Q: What chemical problem does this site pose for a binder?

A: The target, a polymerase nucleotidyl transferase domain-containing protein from Brevundimonas, presents a mostly helical surface where leucine, isoleucine and methionine lie beside arginines and glutamates. A binder has to cover greasy side chains while accommodating their charged neighbors. All structures and outcomes discussed here are computed predictions, not measurements.

Q: The target sequence is: MNREGLVEALRSFEQKLTREGIEHMYLFGSFARDEATELSDIDLAFDVLPEFEMKFSLIDQARIRRELSAELNRKIDFVERSYLRPRIGASAATDMIRIF

The starting minibinder, 94 residues long, is: SERYRRFREFLEKNKIPVRALSEEELEERFRAGEGFLENLYEEDAAAGFRRFLRENGGPVLSEEEAEDFVDNARQLDGEEKEKPFFKLMAMILQ

Here is the predicted structure of the unmutated complex.
Amino acid sequence: MNREGLVEALRSFEQKLTREGIEHMYLFGSFARDEATELSDIDLAFDVLPEFEMKFSLIDQARIRRELSAELNRKIDFVERSYLRPRIGASAATDMIRIF
Amino acid sequence: SERYRRFREFLEKNKIPVRALSEEELEERFRAGEGFLENLYEEDAAAGFRRFLRENGGPVLSEEEAEDFVDNARQLDGEEKEKPFFKLMAMILQ
Repeated sequence: MNREGLVEALRSFEQKLTREGIEHMYLFGSFARDEATELSDIDLAFDVLPEFEMKFSLIDQARIRRELSAELNRKIDFVERSYLRPRIGASAATDMIRIF
Repeated sequence: SERYRRFREFLEKNKIPVRALSEEELEERFRAGEGFLENLYEEDAAAGFRRFLRENGGPVLSEEEAEDFVDNARQLDGEEKEKPFFKLMAMILQ
């Protein structure tokens, strides 16, 4: 699966994920840089809808990660965007592709 | 404790109801959660998390779900852990 195909597949989940509390989703990492191999993980960042802020927990985050991993048959890294800097630094933000 | 006081302020600020427990019972359960956090980086942290949830009326998680939680929590620095921890405790105590 190439970058364009992945972005299209991820967009197909918008209605479901929005219903579950996701406001925006972003692709970063090797897929976003078009450097992914067949062994690459899919790196996703997300924003939570304001009305879900107190309802959305790390347990919900883990459940969504597993659902996406099953749908895409690939390991998913799924993290809230506000926490992204401790993991990959500020330069990763310039490579992000907004999915929705 | 200072963290428990901040947790009570968090509940009030966000208008989160908790079960009708005495202050002593609330603090005891909060300290059990702090005990889990102290062991977050142990090899058996996921099993400890599952046990903590089971003993405190939280949801039942698979081993994989508990591992994912622990991995995500370990990614946060110490200051960033407080809000997710308060949200977890609020969920358990509702």

How do they meet?

A: The binder's Phe10 and Asn14 rest on target Met54, while its Pro59, Phe69, Pro84 and Leu88 cover target Leu58 and Ile59. Binder Glu64 lies against target Arg66, binder Lys83 pairs with target Glu53, and binder Lys87 hydrogen-bonds to the target backbone at Glu53 and Phe56.

Q: What does D68W/K83T do to the binder in the first round?

A: The modelled interface deteriorates, so the starting design stays. Asp68, in helix 4, only grazes target Ala62, Arg65 and Arg66, while Lys83, in helix 5, makes the salt bridge to target Glu53. The variant cannot be placed reliably, leaving the responsible substitution unclear.

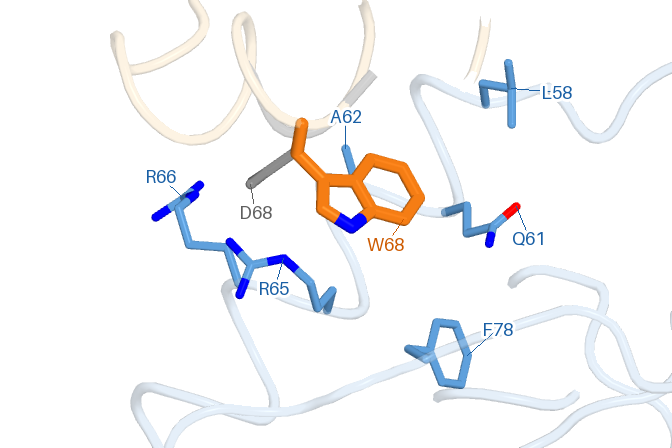
D68W near target Leu58, Ala62, Arg65 and Arg66, with the old side chain gray, the new one orange and target residues blue. Each close-up shows one of several predicted models, with close polar atoms joined by dashes; the text goes by what most predictions agree on, which may be fewer bonds.

Q: What about F10L/P84E?

A: The modelled interface improves greatly, and this becomes the best design so far. Leu10, in helix 1, covers target Met54 as phenylalanine does. In helix 5, Glu84 keeps proline's contact with target Leu58 and adds hydrogen bonds to that residue's backbone and to target Tyr83, despite sitting near the target's negative Glu80. Elsewhere, binder Leu61 meets target Ile59, and binder Glu65 and the Val60 backbone engage target Arg63. The new polar contacts plausibly help, but neither substitution is tested alone.

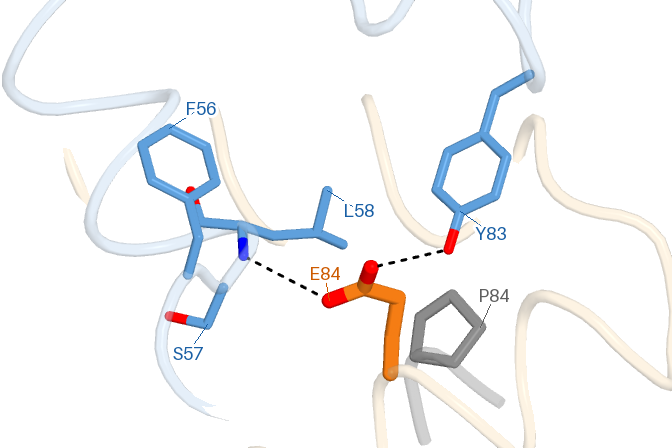
P84E beside target Phe56, Ser57, Leu58 and Tyr83.

Q: Building on that design, how does Q75Y/E80T fare?

A: The modelled interface is essentially unchanged, and the pair is not kept. Gln75, in helix 4, brushes target Arg87, whereas tyrosine finds no lasting partner. Binder position 80, in helix 5, leans on target Tyr83 as either glutamate or threonine. An added contact between binder Asp68 and target Arg65 brings no evident gain.

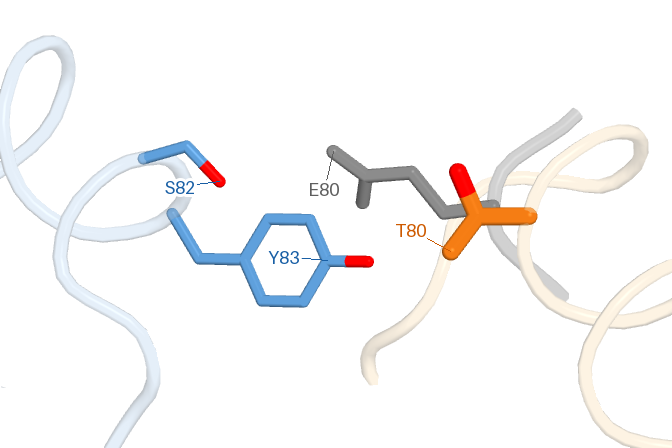
E80T beside target Ser82 and Tyr83.

Q: And F69A/E80R?

A: Again the modelled interface holds level, so neither is adopted. Phe69, in helix 4, spans target Leu58 and Ile59, while alanine reaches only Leu58. Arg80 stays against target Tyr83 and adds a hydrogen bond to the backbone of target Ser82. A gain may offset a loss, or both may matter little.

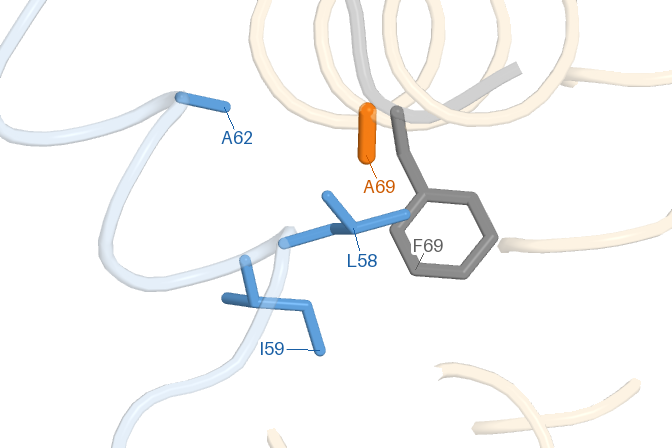
F69A with target Leu58, Ile59 and Ala62.

Q: What happens with S62E/E65W?

A: The modelled interface deteriorates sharply, and both are dropped. Loop position 62 skims target Arg66 either way. In helix 4, Trp65 still lies along target Arg63 and Arg66 but cannot reproduce glutamate's salt bridge to Arg63. The binder's Val60 backbone also loses its hydrogen bond to that arginine. This suggests that bulk is a poor replacement for negative charge here.

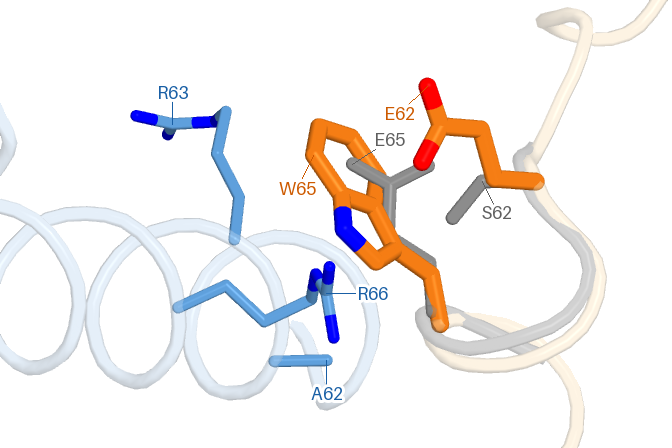
E65W and S62E near target Ala62, Arg63 and Arg66.

Q: How does the round with E63A/Q75K turn out?

A: The modelled interface improves, and both substitutions are carried forward. The contacts do not explain why. Both positions are in helix 4, where residue 63 has no consistent target partner before or after, and Lys75 gives up glutamine's faint touch on target Arg87. The binder becomes less negative and alanine generally favors helices, so an indirect effect is possible.

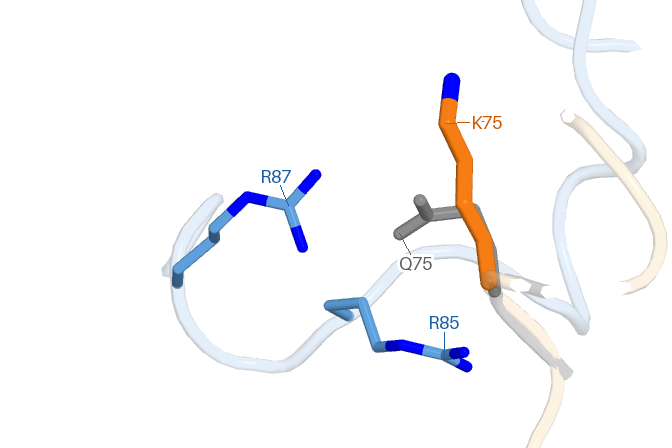
Q75K with target Arg85 and Arg87.

Q: What follows from L76W/E84Y?

A: The modelled interface deteriorates greatly, and the pair is discarded. Beforehand, the binder's loop residue Leu76 sits against target Tyr83, and its Glu84 both touches target Leu58 and hydrogen-bonds to that residue's backbone. The variant has no dependable binding geometry. The large rings may not fit, though that is only an inference.

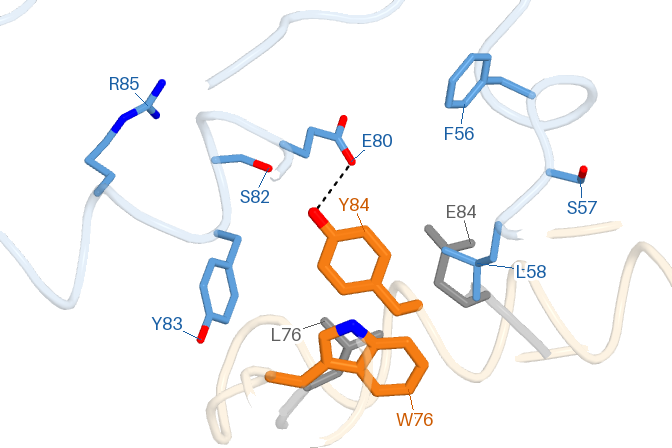
E84Y and L76W amid target Phe56, Leu58, Glu80 and Tyr83.

Q: And E80Q/M91L?

A: This leaves the modelled interface about where it is, and the best design so far stands. Binder Gln80 retains the contact with target Tyr83, another sign that this contact needs no charge. In helix 5, Leu91 scarcely reaches target Ile59, which the longer methionine covers, yet the pair carries no clear cost.

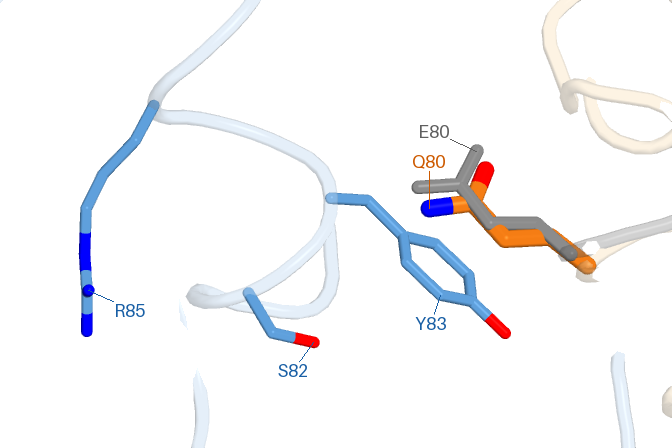
E80Q near target Ser82, Tyr83 and Arg85.

Q: What is the result of A73M/E80I?

A: The modelled interface deteriorates, so neither stays. Met73, in helix 4, settles against target Leu58, which alanine hardly reaches, and Ile80 keeps the contact with target Tyr83. These contacts do not account for the decline, but they show that added hydrophobic contact need not give a better prediction.

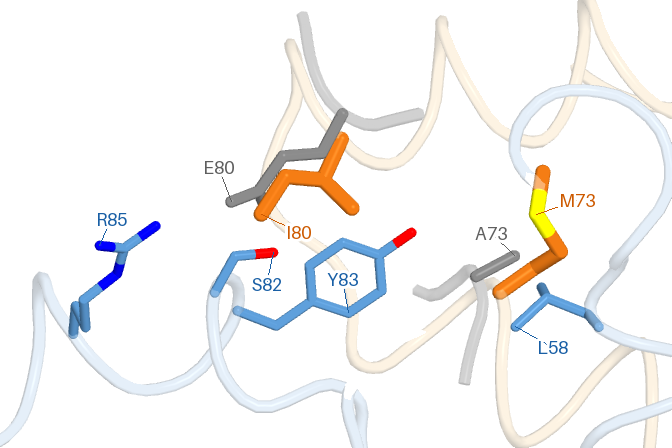
E80I and A73M with target Leu58, Ser82, Tyr83 and Arg85.

Q: How about F69Y/K83Q?

A: There is little change in the modelled interface, and the pair is set aside. Tyr69 covers target Leu58 and Ile59 just as phenylalanine does. Gln83 loses lysine's salt bridge to target Glu53 and merely grazes target Met54. That bridge therefore looks dispensable, at least alongside binder Tyr69.

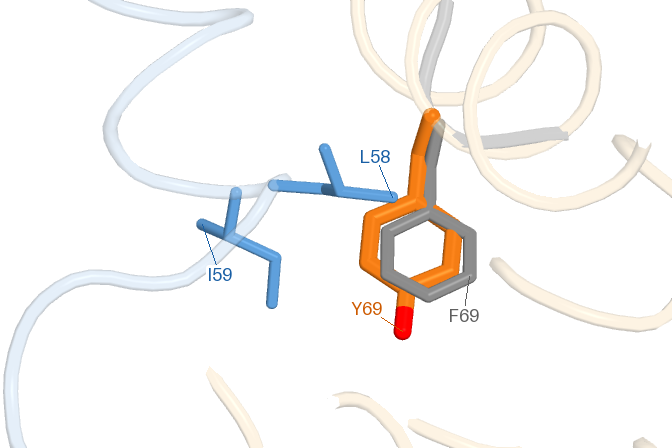
F69Y against target Leu58 and Ile59.

Q: What does E65D/A73L do?

A: The modelled interface improves, giving a new best design so far. The shorter Asp65 moves its salt bridge from target Arg63 to Arg66 and nestles against target Ala62 and Arg66. Leu73 makes fuller contact with target Leu58 than alanine does. The gain comes despite losing the binder Val60 backbone bond to target Arg63 and the bridge from binder Glu64 to target Arg66. The repositioned charge, the added packing or both could be responsible.

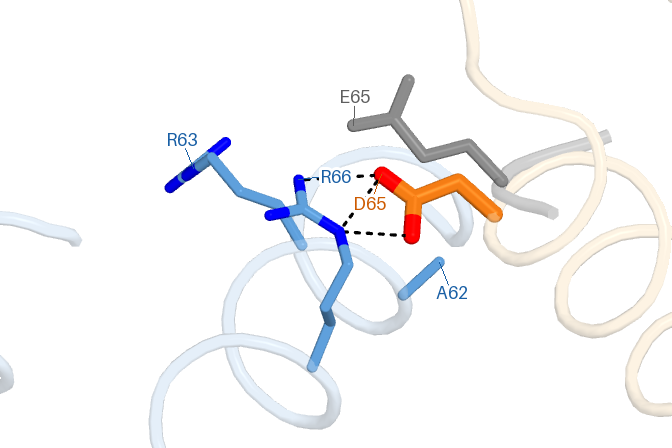
E65D beside target Ala62, Arg63 and Arg66.

Q: From there, what comes of D65E/N72S?

A: The modelled interface deteriorates steeply, so Asp65 and Asn72 remain. Glu65 only brushes target Arg66, without aspartate's salt bridge. Ser72, in helix 4, still touches target Leu58. Binder Phe49 leaves target Ile59, while binder Glu84 gains contact with target Tyr83. Glutamate at 65 forms a bridge in earlier designs, so any preference for the shorter acid may depend on its surroundings, and N72S may share the blame.

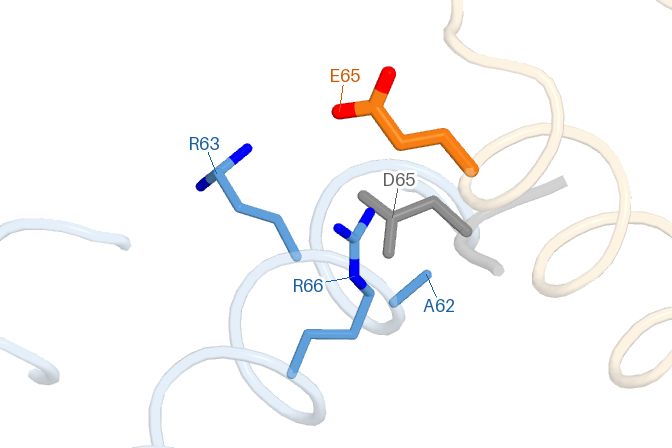
D65E with target Ala62, Arg63 and Arg66.

Q: And the round with D65L/K87Q?

A: Here the modelled interface deteriorates greatly, and both are rejected. Leu65 lies across target Ala62, Arg63 and Arg66 but offers no countercharge. In helix 5, Gln87 keeps lysine's hydrogen bond to the target backbone at Glu53, losing the one at Phe56 and the contact with target Met54. Salt bridges from binder Glu64 to target Arg65 and binder Lys83 to target Glu53 also vanish. Binder Asp68 now pairs with target Arg66 and binder Glu84 meets target Tyr83, apparently without making up the difference.

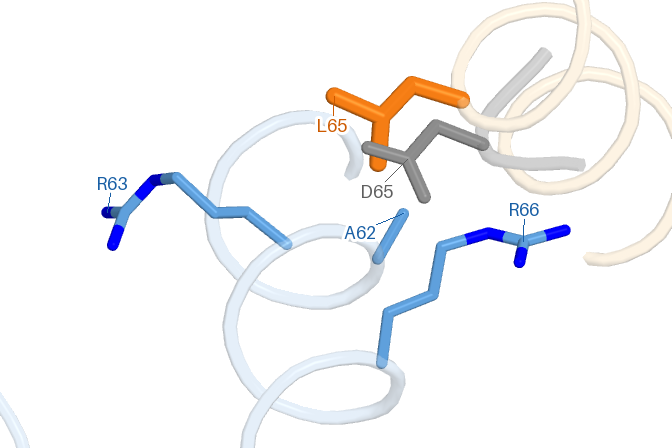
D65L near target Ala62, Arg63 and Arg66.

Q: Where does E84W/K87M lead?

A: To a large deterioration of the modelled interface, so neither is retained. Binder Glu84 rests on target Leu58, near the target's Glu80, and binder Lys87 bonds to the target backbone. The variant yields no trustworthy arrangement to inspect. Methionine cannot donate lysine's hydrogen bonds and tryptophan may crowd the site, so either could contribute.

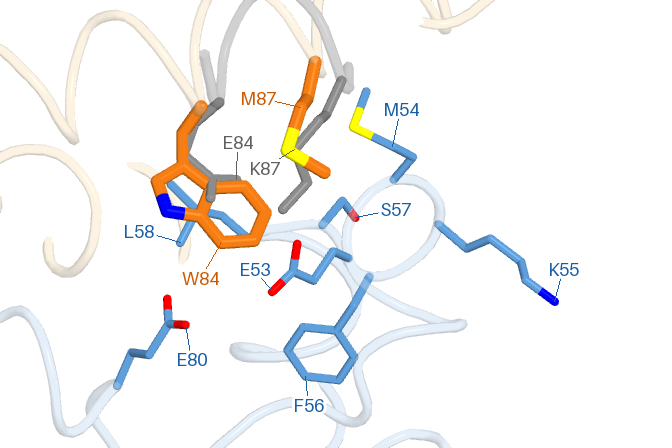
E84W and K87M among target Glu53, Met54, Phe56, Leu58 and Glu80.

Q: What about F69Y/L76I?

A: The modelled interface stays much the same, as does the choice of best design so far. Tyr69 again preserves the packing against target Leu58 and Ile59, so its hydroxyl seems tolerated. Ile76 trades leucine's contact with target Tyr83 for a glancing one with target Leu58, without an evident penalty.

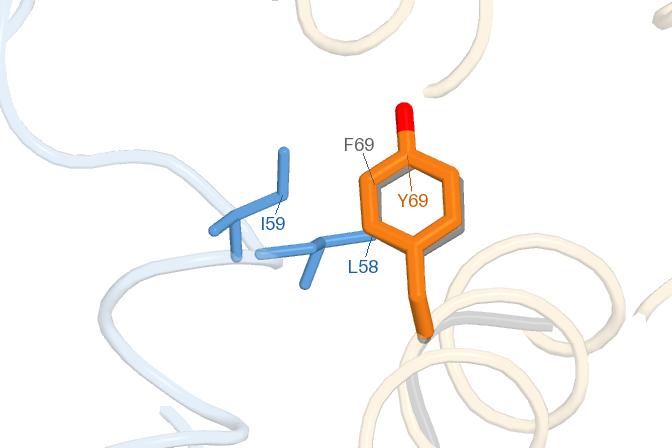
F69Y beside target Leu58 and Ile59.

Q: How does L73I/E84W fare?

A: The modelled interface deteriorates severely, and the pair is dropped. Binder Leu73 and Glu84 both lie against target Leu58, but where their replacements sit is uncertain. Every variant with an aromatic residue at binder position 84 ends this way, which points to a poor fit for large rings, although each carries another substitution too.

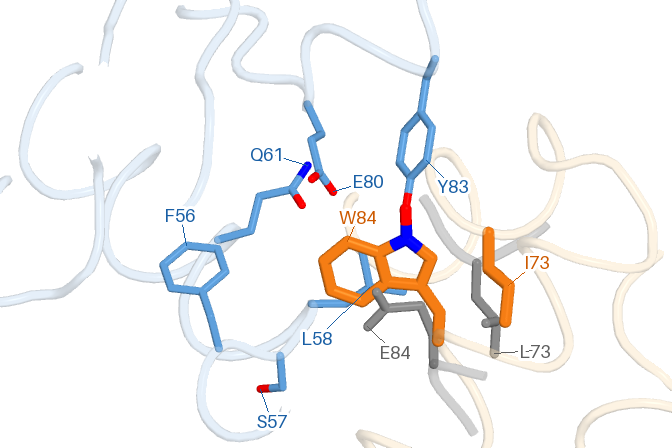
E84W and L73I around target Phe56, Leu58, Gln61 and Tyr83.

Q: And D65T/E80W?

A: The modelled interface deteriorates, and neither is taken up. Thr65 lacks the salt bridge to target Arg66 and only skims that residue and target Ala62 and Arg63. Trp80 leaves target Tyr83 and just reaches target Ser82. Binder Glu64 also loses its bridge to target Arg65. Weaker charge pairing would fit the other replacements of Asp65, though tryptophan may contribute.

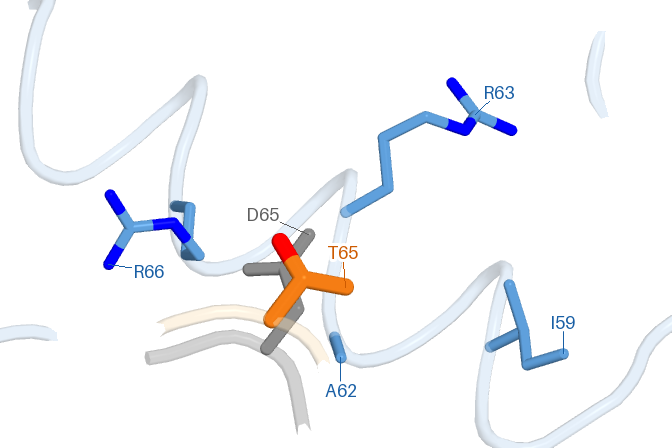
D65T with target Ile59, Ala62, Arg63 and Arg66.

Q: Which design comes out best overall?

A: The one combining F10L/P84E, E63A/Q75K and E65D/A73L. Its modelled interface improves greatly over the start and is predicted with confidence. Its sequence is: SERYRRFRELLEKNKIPVRALSEEELEERFRAGEGFLENLYEEDAAAGFRRFLRENGGPVLSAEDAEDFVDNLRKLDGEEKEKEFFKLMAMILQ

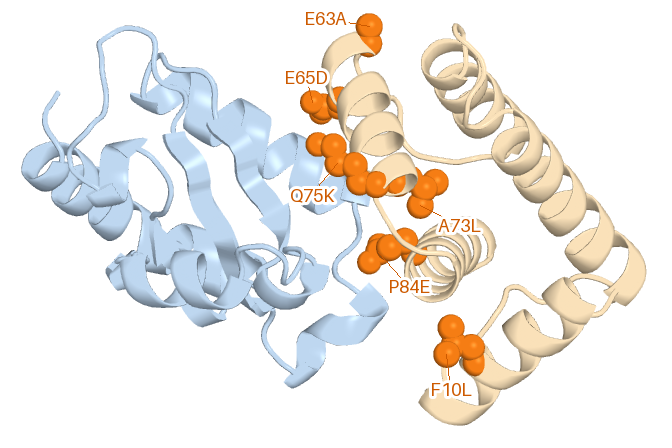
The whole final complex, with the target pale blue, the binder pale orange and side chains that differ from the start as orange spheres.

Q: What does this target want from a binder?

A: The predictions favor a hydrophobic cover bordered by well-placed charges. Binder Phe69, Asn72 and Leu73 surround target Leu58; binder Phe49, Leu61, Phe69 and Met91 cover target Ile59; and binder Leu10, Asn14 and Ile16 meet target Met54. Next to these, the binder's acidic Glu64, Asp65 and Asp68 complement target Arg65 and Arg66.

They also favor lysine at binder position 87, bonding to the target backbone, and glutamate at 84, against target Leu58, although that glutamate's early hydrogen bonds are absent from the final model. Binder positions 69 and 80 appear more permissive, accepting alanine or tyrosine at the former and several polar side chains at the latter.

The predictions argue against uncharged residues at binder position 65, aromatic rings at 84 and replacing Lys87. Because the substitutions all come in pairs, each of these preferences remains an inference.